The starting design was a 73-residue minibinder that laid two helices against a largely helical surface of its target, human NACHT, LRR and PYD domains-containing protein 4.

Target sequence: GSMAASFFSDFGLMWYLEELKKEEFRKFKEHLKQMTLQLELKQIPWTEVKKASREELANLLIKHYEEQQAWNITLRIFQKMDRKDLCMKVMRERTGYTKTYQAHAKQKFSRLE

Starting binder sequence: DEEDKEEERRLVRLKDSLMALRRKLRAQLAKSTDEEEREEIKAQLKQVKAQGLEAYREYLRLQAKMAMRAAQQ

The two are predicted to dock like this:
Amino acid sequence: GSMAASFFSDFGLMWYLEELKKEEFRKFKEHLKQMTLQLELKQIPWTEVKKASREELANLLIKHYEEQQAWNITLRIFQKMDRKDLCMKVMRERTGYTKTYQAHAKQKFSRLE
Amino acid sequence: DEEDKEEERRLVRLKDSLMALRRKLRAQLAKSTDEEEREEIKAQLKQVKAQGLEAYREYLRLQAKMAMRAAQQ
Repeated sequence: GSMAASFFSDFGLMWYLEELKKEEFRKFKEHLKQMTLQLELKQIPWTEVKKASREELANLLIKHYEEQQAWNITLRIFQKMDRKDLCMKVMRERTGYTKTYQAHAKQKFSRLE
Repeated sequence: DEEDKEEERRLVRLKDSLMALRRKLRAQLAKSTDEEEREEIKAQLKQVKAQGLEAYREYLRLQAKMAMRAAQQ
């Protein structure tokens, strides 16, 4: 269900943020600020982002943008940071779950009953 | 099925345990000034990370399995 998926989504996101070195994580936060402005997305207060640990930032991203958008934003930032290796890792490791889950959700909603 | 629900609960407990351990180790690292102790804590954090990623992958596979079963019914 959505509660169980939400419970694990920030957990998963946190571990990919763990792949960033300390300086890379600081740059991730700066890219987040710039990218969400450029995409005209609701801003997470900079004071919260700046002080956030990787665990806290993963939680903030899911809370503010929900799962799909949070992962999309994260992947875009990884690309901008020249970390295509992380983009490919995320896509490879999540593709089966995401596509299967999205397909089943669409199937349920589009068919009566 | 009940077997899958039990596995999901196990994974949630594992996640909670790994997160608690990670927080403890990070707190210890923040206070530590001994190089040997710091390297030991970092090694433990690396192990927790590996276990965490595996737990997350197991969770994704379980969710896909449960979704496939529901679609077949």

On the binder's first helix, Leu11, Val12, Lys15 and Met19 covered a hydrophobic patch formed by target Phe8, Phe11 and Met14. From the second helix, Tyr56 joined that patch and Leu53 rested against target Trp15. Salt bridges reached the target's Glu18, Glu19, Glu55 and Glu93.

All structures were computed, and each effect came from comparing predicted interfaces, not from measurement.

## Candidate 1

The swaps p.Leu11Tyr and p.Arg22Leu together had a negative predicted effect relative to the start. Binder Leu11 had touched target Phe8, while Arg22 had lain against target Met14 and Trp15 and paired with Glu18 and Glu55. Leucine cannot form those salt bridges, a plausible cost, but the variant could not be placed reliably and neither swap was isolated.

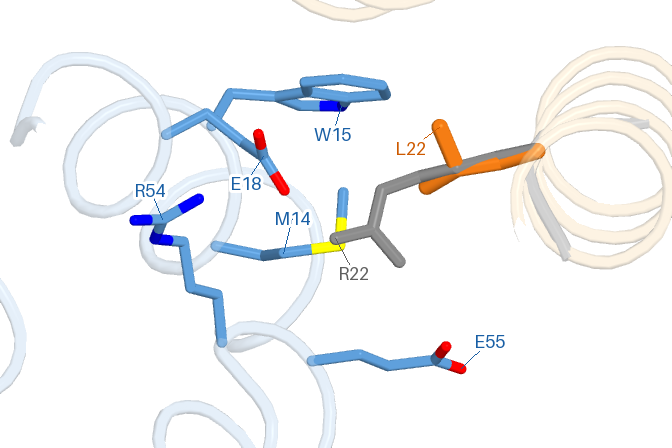
The p.Arg22Leu swap overlaid on the earlier pose, with the old side chain gray, the new one orange, and target Met14, Trp15, Glu18, Arg54 and Glu55 blue. In every panel, a dashed line is a polar contact in that particular model; the description keeps to bonds found in a majority of the models.

## Candidate 2

For p.Arg22Phe with p.Tyr59Ile, the predicted effect was strongly negative. No dependable pose emerged. Phenylalanine lacks the charge of binder Arg22, and isoleucine lacks the hydroxyl of binder Tyr59, which had hydrogen-bonded to the backbone of target Ala5 and leaned on Phe8. Either loss may have mattered.

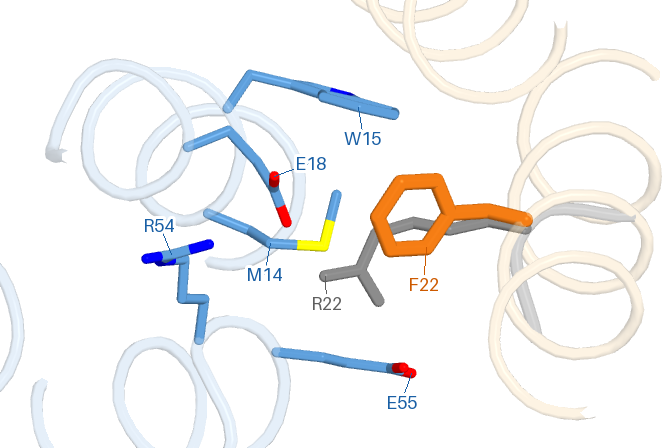
The p.Arg22Phe swap overlaid on the earlier pose, beside target Met14, Trp15, Glu18 and Glu55.

## Candidate 3

The predicted effect of p.Asp16Tyr was about neutral. Binder Asp16 had made no lasting contact, whereas the tyrosine ring met target Phe7. Binder Lys15 also gained a hydrogen bond to that residue's backbone and a salt bridge to target Asp10. These additions brought no clear advantage, and the swap was not kept.

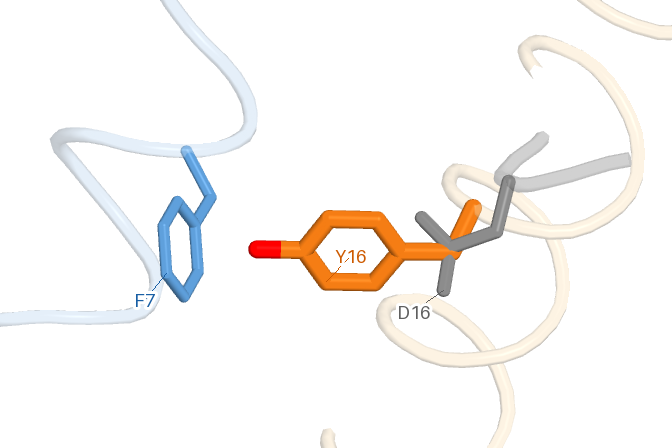
The p.Asp16Tyr swap beside target Phe7.

## Candidate 4

Near the binder's C terminus, p.Ala71Ile had a negligible predicted effect. Neither side chain engaged the target steadily, which probably explains the indifference, although binder Ala64 picked up contact with target Thr100.

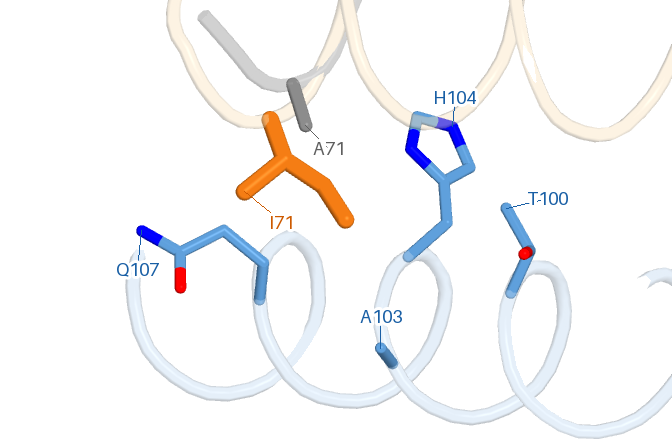
The p.Ala71Ile swap with target Thr100, Ala103, His104 and Gln107.

## Candidate 5

Combining p.Lys49Tyr and p.Tyr56His gave a negative predicted effect. Binder Lys49 had rested on target Trp15 and paired with Glu19. Binder Tyr56 had fitted against target Phe8, Phe11 and Gly12 while hydrogen-bonding to Arg94. One swap removed a charge and the other shrank a ring, but the pose was too uncertain to reveal their new contacts.

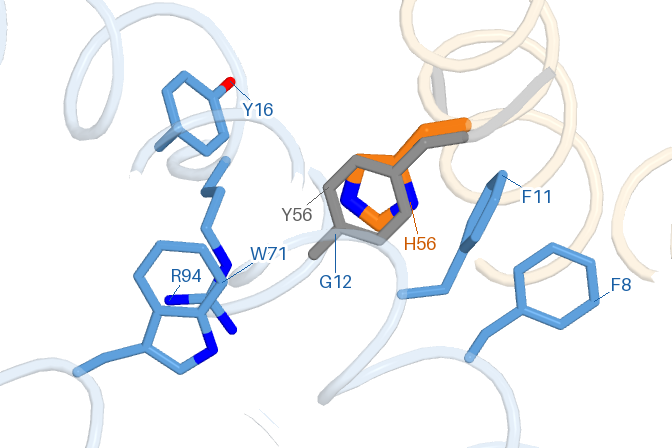
The p.Tyr56His swap overlaid on the earlier pose, among target Phe8, Phe11, Gly12 and Arg94.

## Candidate 6

On its own, p.Lys49Tyr also had a negative predicted effect. Again there was no trustworthy pose. This swap was therefore enough to hurt without the histidine, perhaps because neutral tyrosine could not replace the salt bridge to target Glu19.

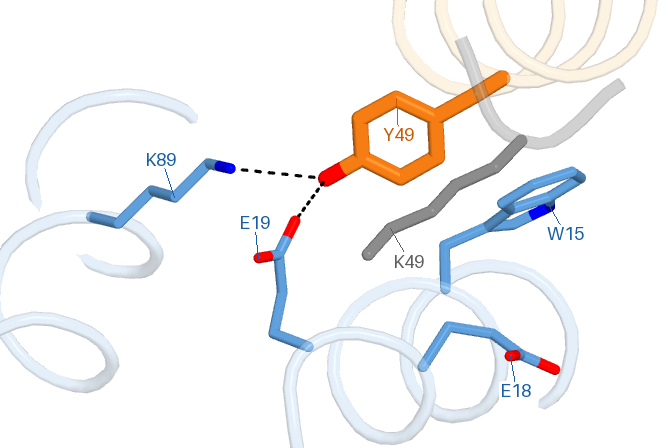
The p.Lys49Tyr swap with target Trp15, Glu18, Glu19 and Lys89.

## Candidate 7

With p.Gly52Phe and p.Arg57Lys, the predicted effect was negative. Binder Gly52 had grazed target Phe11 and Trp15, so a bulky ring may have lacked room. Binder Arg57 had paired with target Glu93, which the shorter lysine might reach less easily. Without a reliable pose, both explanations remained tentative.

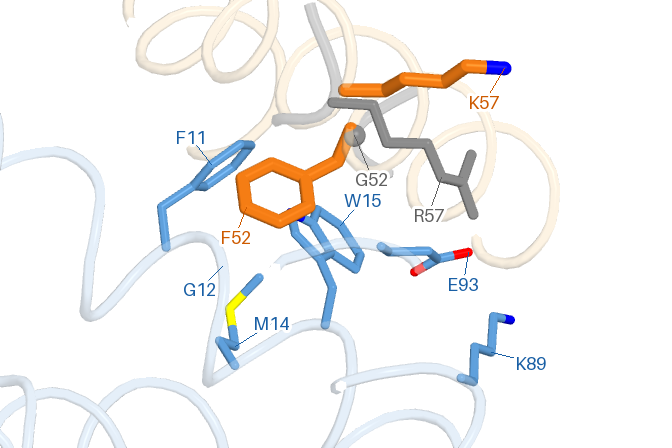
The p.Gly52Phe and p.Arg57Lys swaps overlaid on the earlier pose, near target Phe11, Trp15 and Glu93.

## Candidate 8

The swap p.Leu60Ile was essentially neutral in the prediction. Binder Leu60 had nestled against target Arg94 and Tyr97, whereas isoleucine, which branches nearer the backbone, only brushed them. Looser packing seemed tolerable here.

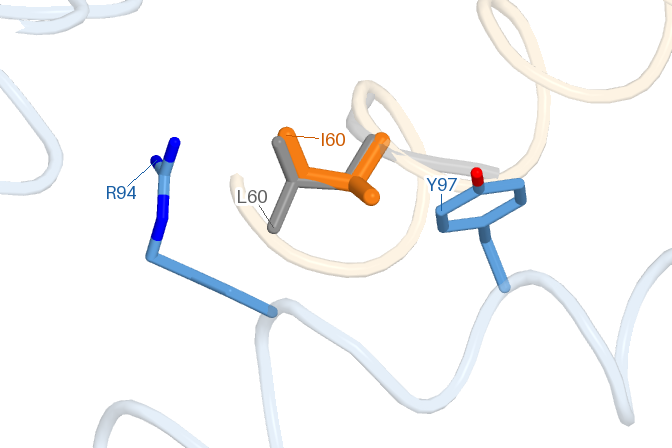
The p.Leu60Ile swap by target Arg94 and Tyr97, with the old binder overlaid on the new pose.

## Candidate 9

No appreciable predicted effect followed p.Val12Lys. Both side chains contacted target Phe8, suggesting that the hydrocarbon stem of lysine could stand in for valine. The starting sequence remained the best design so far.

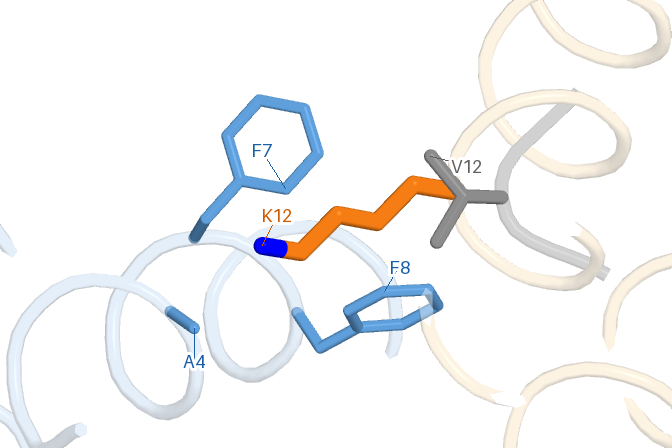
The p.Val12Lys swap with target Ala4, Phe7 and Phe8.

## Candidate 10

The predicted effect of p.Leu53Gln was strongly positive. Glutamine preserved leucine's contact with target Trp15 and added a hydrogen bond to Glu19. It probably suited this boundary between an aromatic ring and an acid because it offers both a short hydrocarbon stem and a polar tip. Although binder Tyr59 lost its hydrogen bond to target Ala5, this candidate became the best design so far.

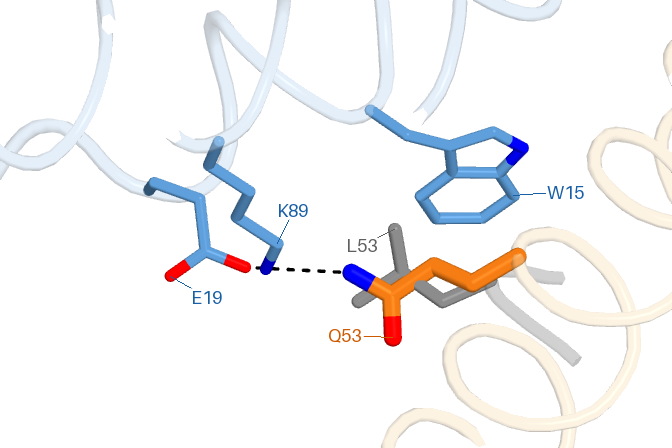
The p.Leu53Gln swap with target Trp15, Glu19 and Lys89.

## Candidate 11

Added to the Gln53 design, p.Lys49Arg had a negative predicted effect. Arginine lay against target Trp15, Glu18 and Glu19 and hydrogen-bonded to the Glu18 backbone, but lysine's salt bridge to Glu19 disappeared. Binder Met68 also lost contact with target Tyr101, while binder Val48 and Gln53 gained contacts. Together with the tyrosine result, this suggested that position 49 needed a precisely placed positive charge.

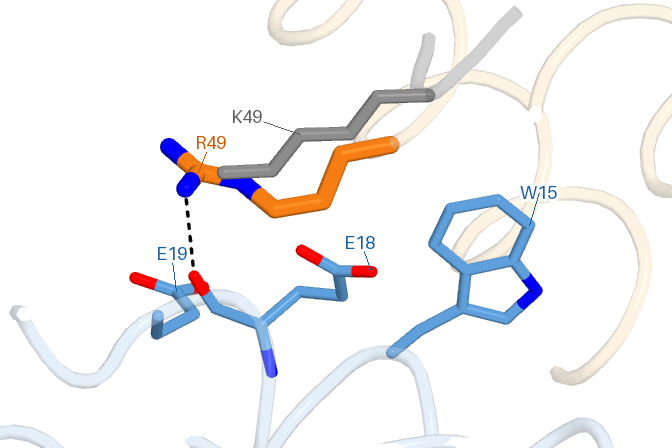
The p.Lys49Arg swap with target Trp15, Glu18 and Glu19.

## Candidate 12

Pairing p.Asp16Pro with p.Gln63Glu produced a positive predicted effect. Neither original residue had held a steady contact, and the new Pro16 and Glu63 only skimmed target Phe7 and Ala5, respectively. Elsewhere, binder Lys15 traded packing against target Phe8 for a salt bridge to Asp10, and binder Tyr59 settled against target Ala5, regaining its hydrogen bond. The benefit may thus have been indirect, and it could not be assigned to either swap. Both joined Gln53 in the best design so far.

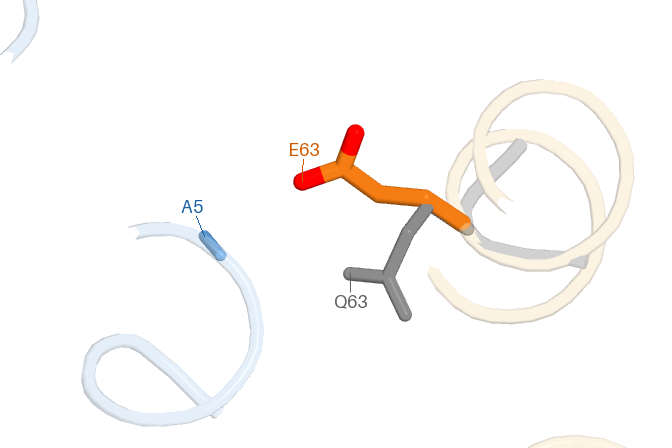
The p.Gln63Glu swap beside target Ala5.

## Candidate 13

For p.Leu11Phe, the predicted effect was negative. The new ring contacted target Phe8, as leucine had. Binder Val12 lost its contact with that residue while binder Lys15 regained one, and binder Glu8 reached target Gly1 and Ala4. Extra bulk may have disturbed the local fit, though the contacts did not clearly explain the result.

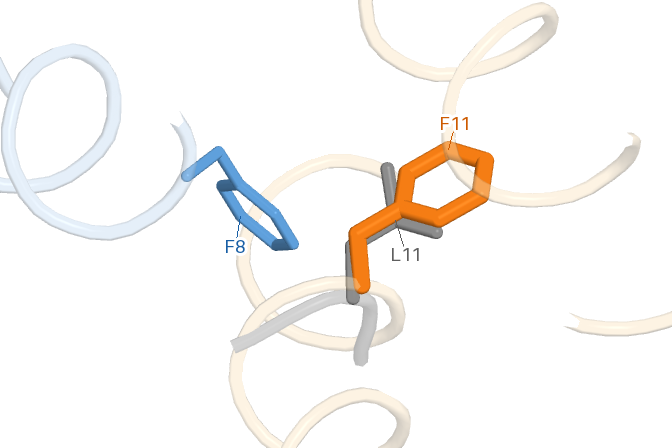
The p.Leu11Phe swap beside target Phe8.

## Candidate 14

The single swap p.Arg22Tyr had a negative predicted effect. Tyrosine kept contact with target Met14, added Trp15 and hydrogen-bonded to Glu18, but gave up arginine's salt bridges to Glu18 and Glu55. Aromatic packing apparently could not compensate for removing a positive charge from between two acids.

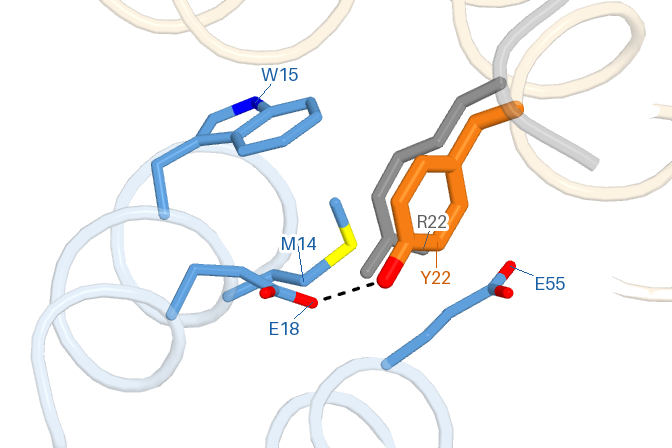
The p.Arg22Tyr swap with target Met14, Trp15, Glu18 and Glu55.

## Candidate 15

When p.Pro16Asn accompanied p.Tyr56Asp, the predicted effect was strongly negative. Asparagine lost proline's faint contact with target Phe7. Aspartate still touched target Phe11 and formed a salt bridge to Arg94, but no longer covered Phe8 or Gly12. The bond from binder Gln53 to target Glu19 also vanished, as did some packing on target Tyr97. Removing the large ring was a plausible cause, though not an isolated one.

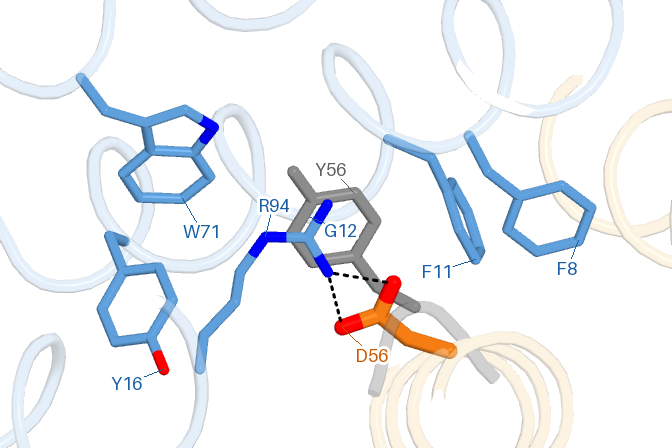
The p.Tyr56Asp swap among target Phe8, Phe11, Gly12 and Arg94.

## Candidate 16

Together, p.Arg22Trp and p.Tyr56Glu had a large negative predicted effect. Tryptophan lay against target Trp15 and Glu18 without arginine's salt bridges. Glutamate paired with target Arg94 and touched Phe8 and Tyr97, but left Phe11 and Gly12 and approached the similarly charged Glu67. The pose moved, and binder Gln53 and Tyr59 lost their hydrogen bonds, so the damage may have had several sources.

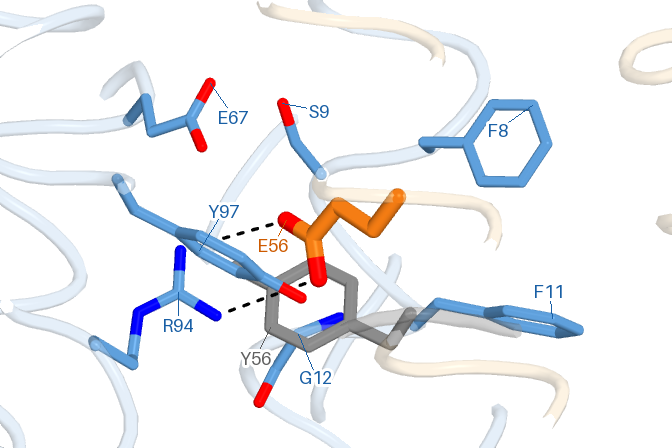
The p.Tyr56Glu swap with target Phe8, Phe11, Glu67, Arg94 and Tyr97.

## Candidate 17

The predicted effect of p.Leu18Val plus p.Tyr56Asp was strongly negative. Binder Leu18 had scarcely reached target Phe11, whereas valine contacted both it and Trp15. Aspartate paired with target Arg94 and touched Gly12, but lost tyrosine's contacts with Phe8 and Phe11. Binder Val12 also left target Phe7 and Phe8, and binder Arg22 lost its bridge to target Glu55. Every candidate with an acid at position 56 had fared much worse, suggesting that a salt bridge could not replace the ring, although each carried a second swap.

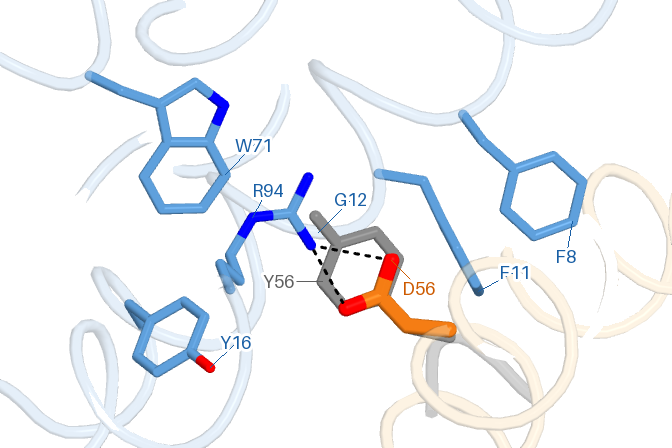
The p.Tyr56Asp swap with target Phe8, Phe11, Gly12, Tyr16, Trp71 and Arg94.

## The resulting design

Candidate 12 was the best overall, carrying p.Asp16Pro, p.Leu53Gln and p.Gln63Glu. Their combined predicted effect relative to the start was strongly positive, and the interface was modelled with confidence.

Final binder sequence: DEEDKEEERRLVRLKPSLMALRRKLRAQLAKSTDEEEREEIKAQLKQVKAQGQEAYREYLRLEAKMAMRAAQQ

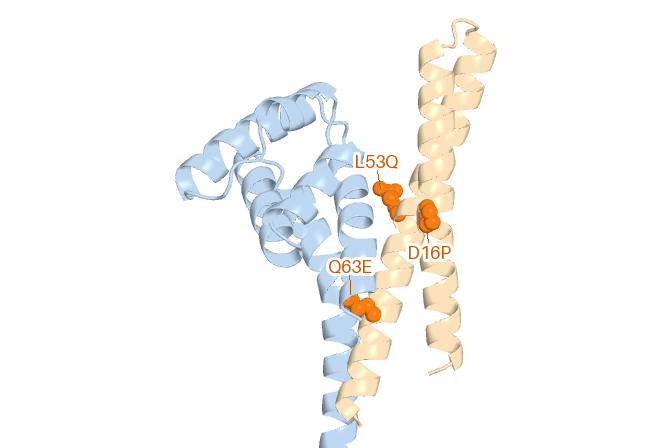
The whole final complex, with the target pale blue, the binder pale orange and the side chains that differ from the start as orange spheres.

The predictions favored a binder that covered target Phe8, Phe11, Met14 and Trp15 while supplying partners for the neighboring acids. On the binder, that meant arginine at position 22 for target Glu18 and Glu55, and lysine at 49 with glutamine at 53 for target Trp15 and Glu19. Tyrosine at 56 appeared to anchor the aromatic patch, and leucine was preferred to phenylalanine at 11. Proline at 16 and glutamate at 63 were favored as a pair, while positions 12, 60 and 71 tolerated the swaps tried.

The predictions argued against uncharged residues at binder position 22 and against tyrosine or even arginine at 49. On evidence from paired swaps only, they also disfavored acids at 56 and possibly bulk at 52. Overall, they favored side chains that could pack against a hydrophobic surface and also deliver a polar tip to a nearby partner.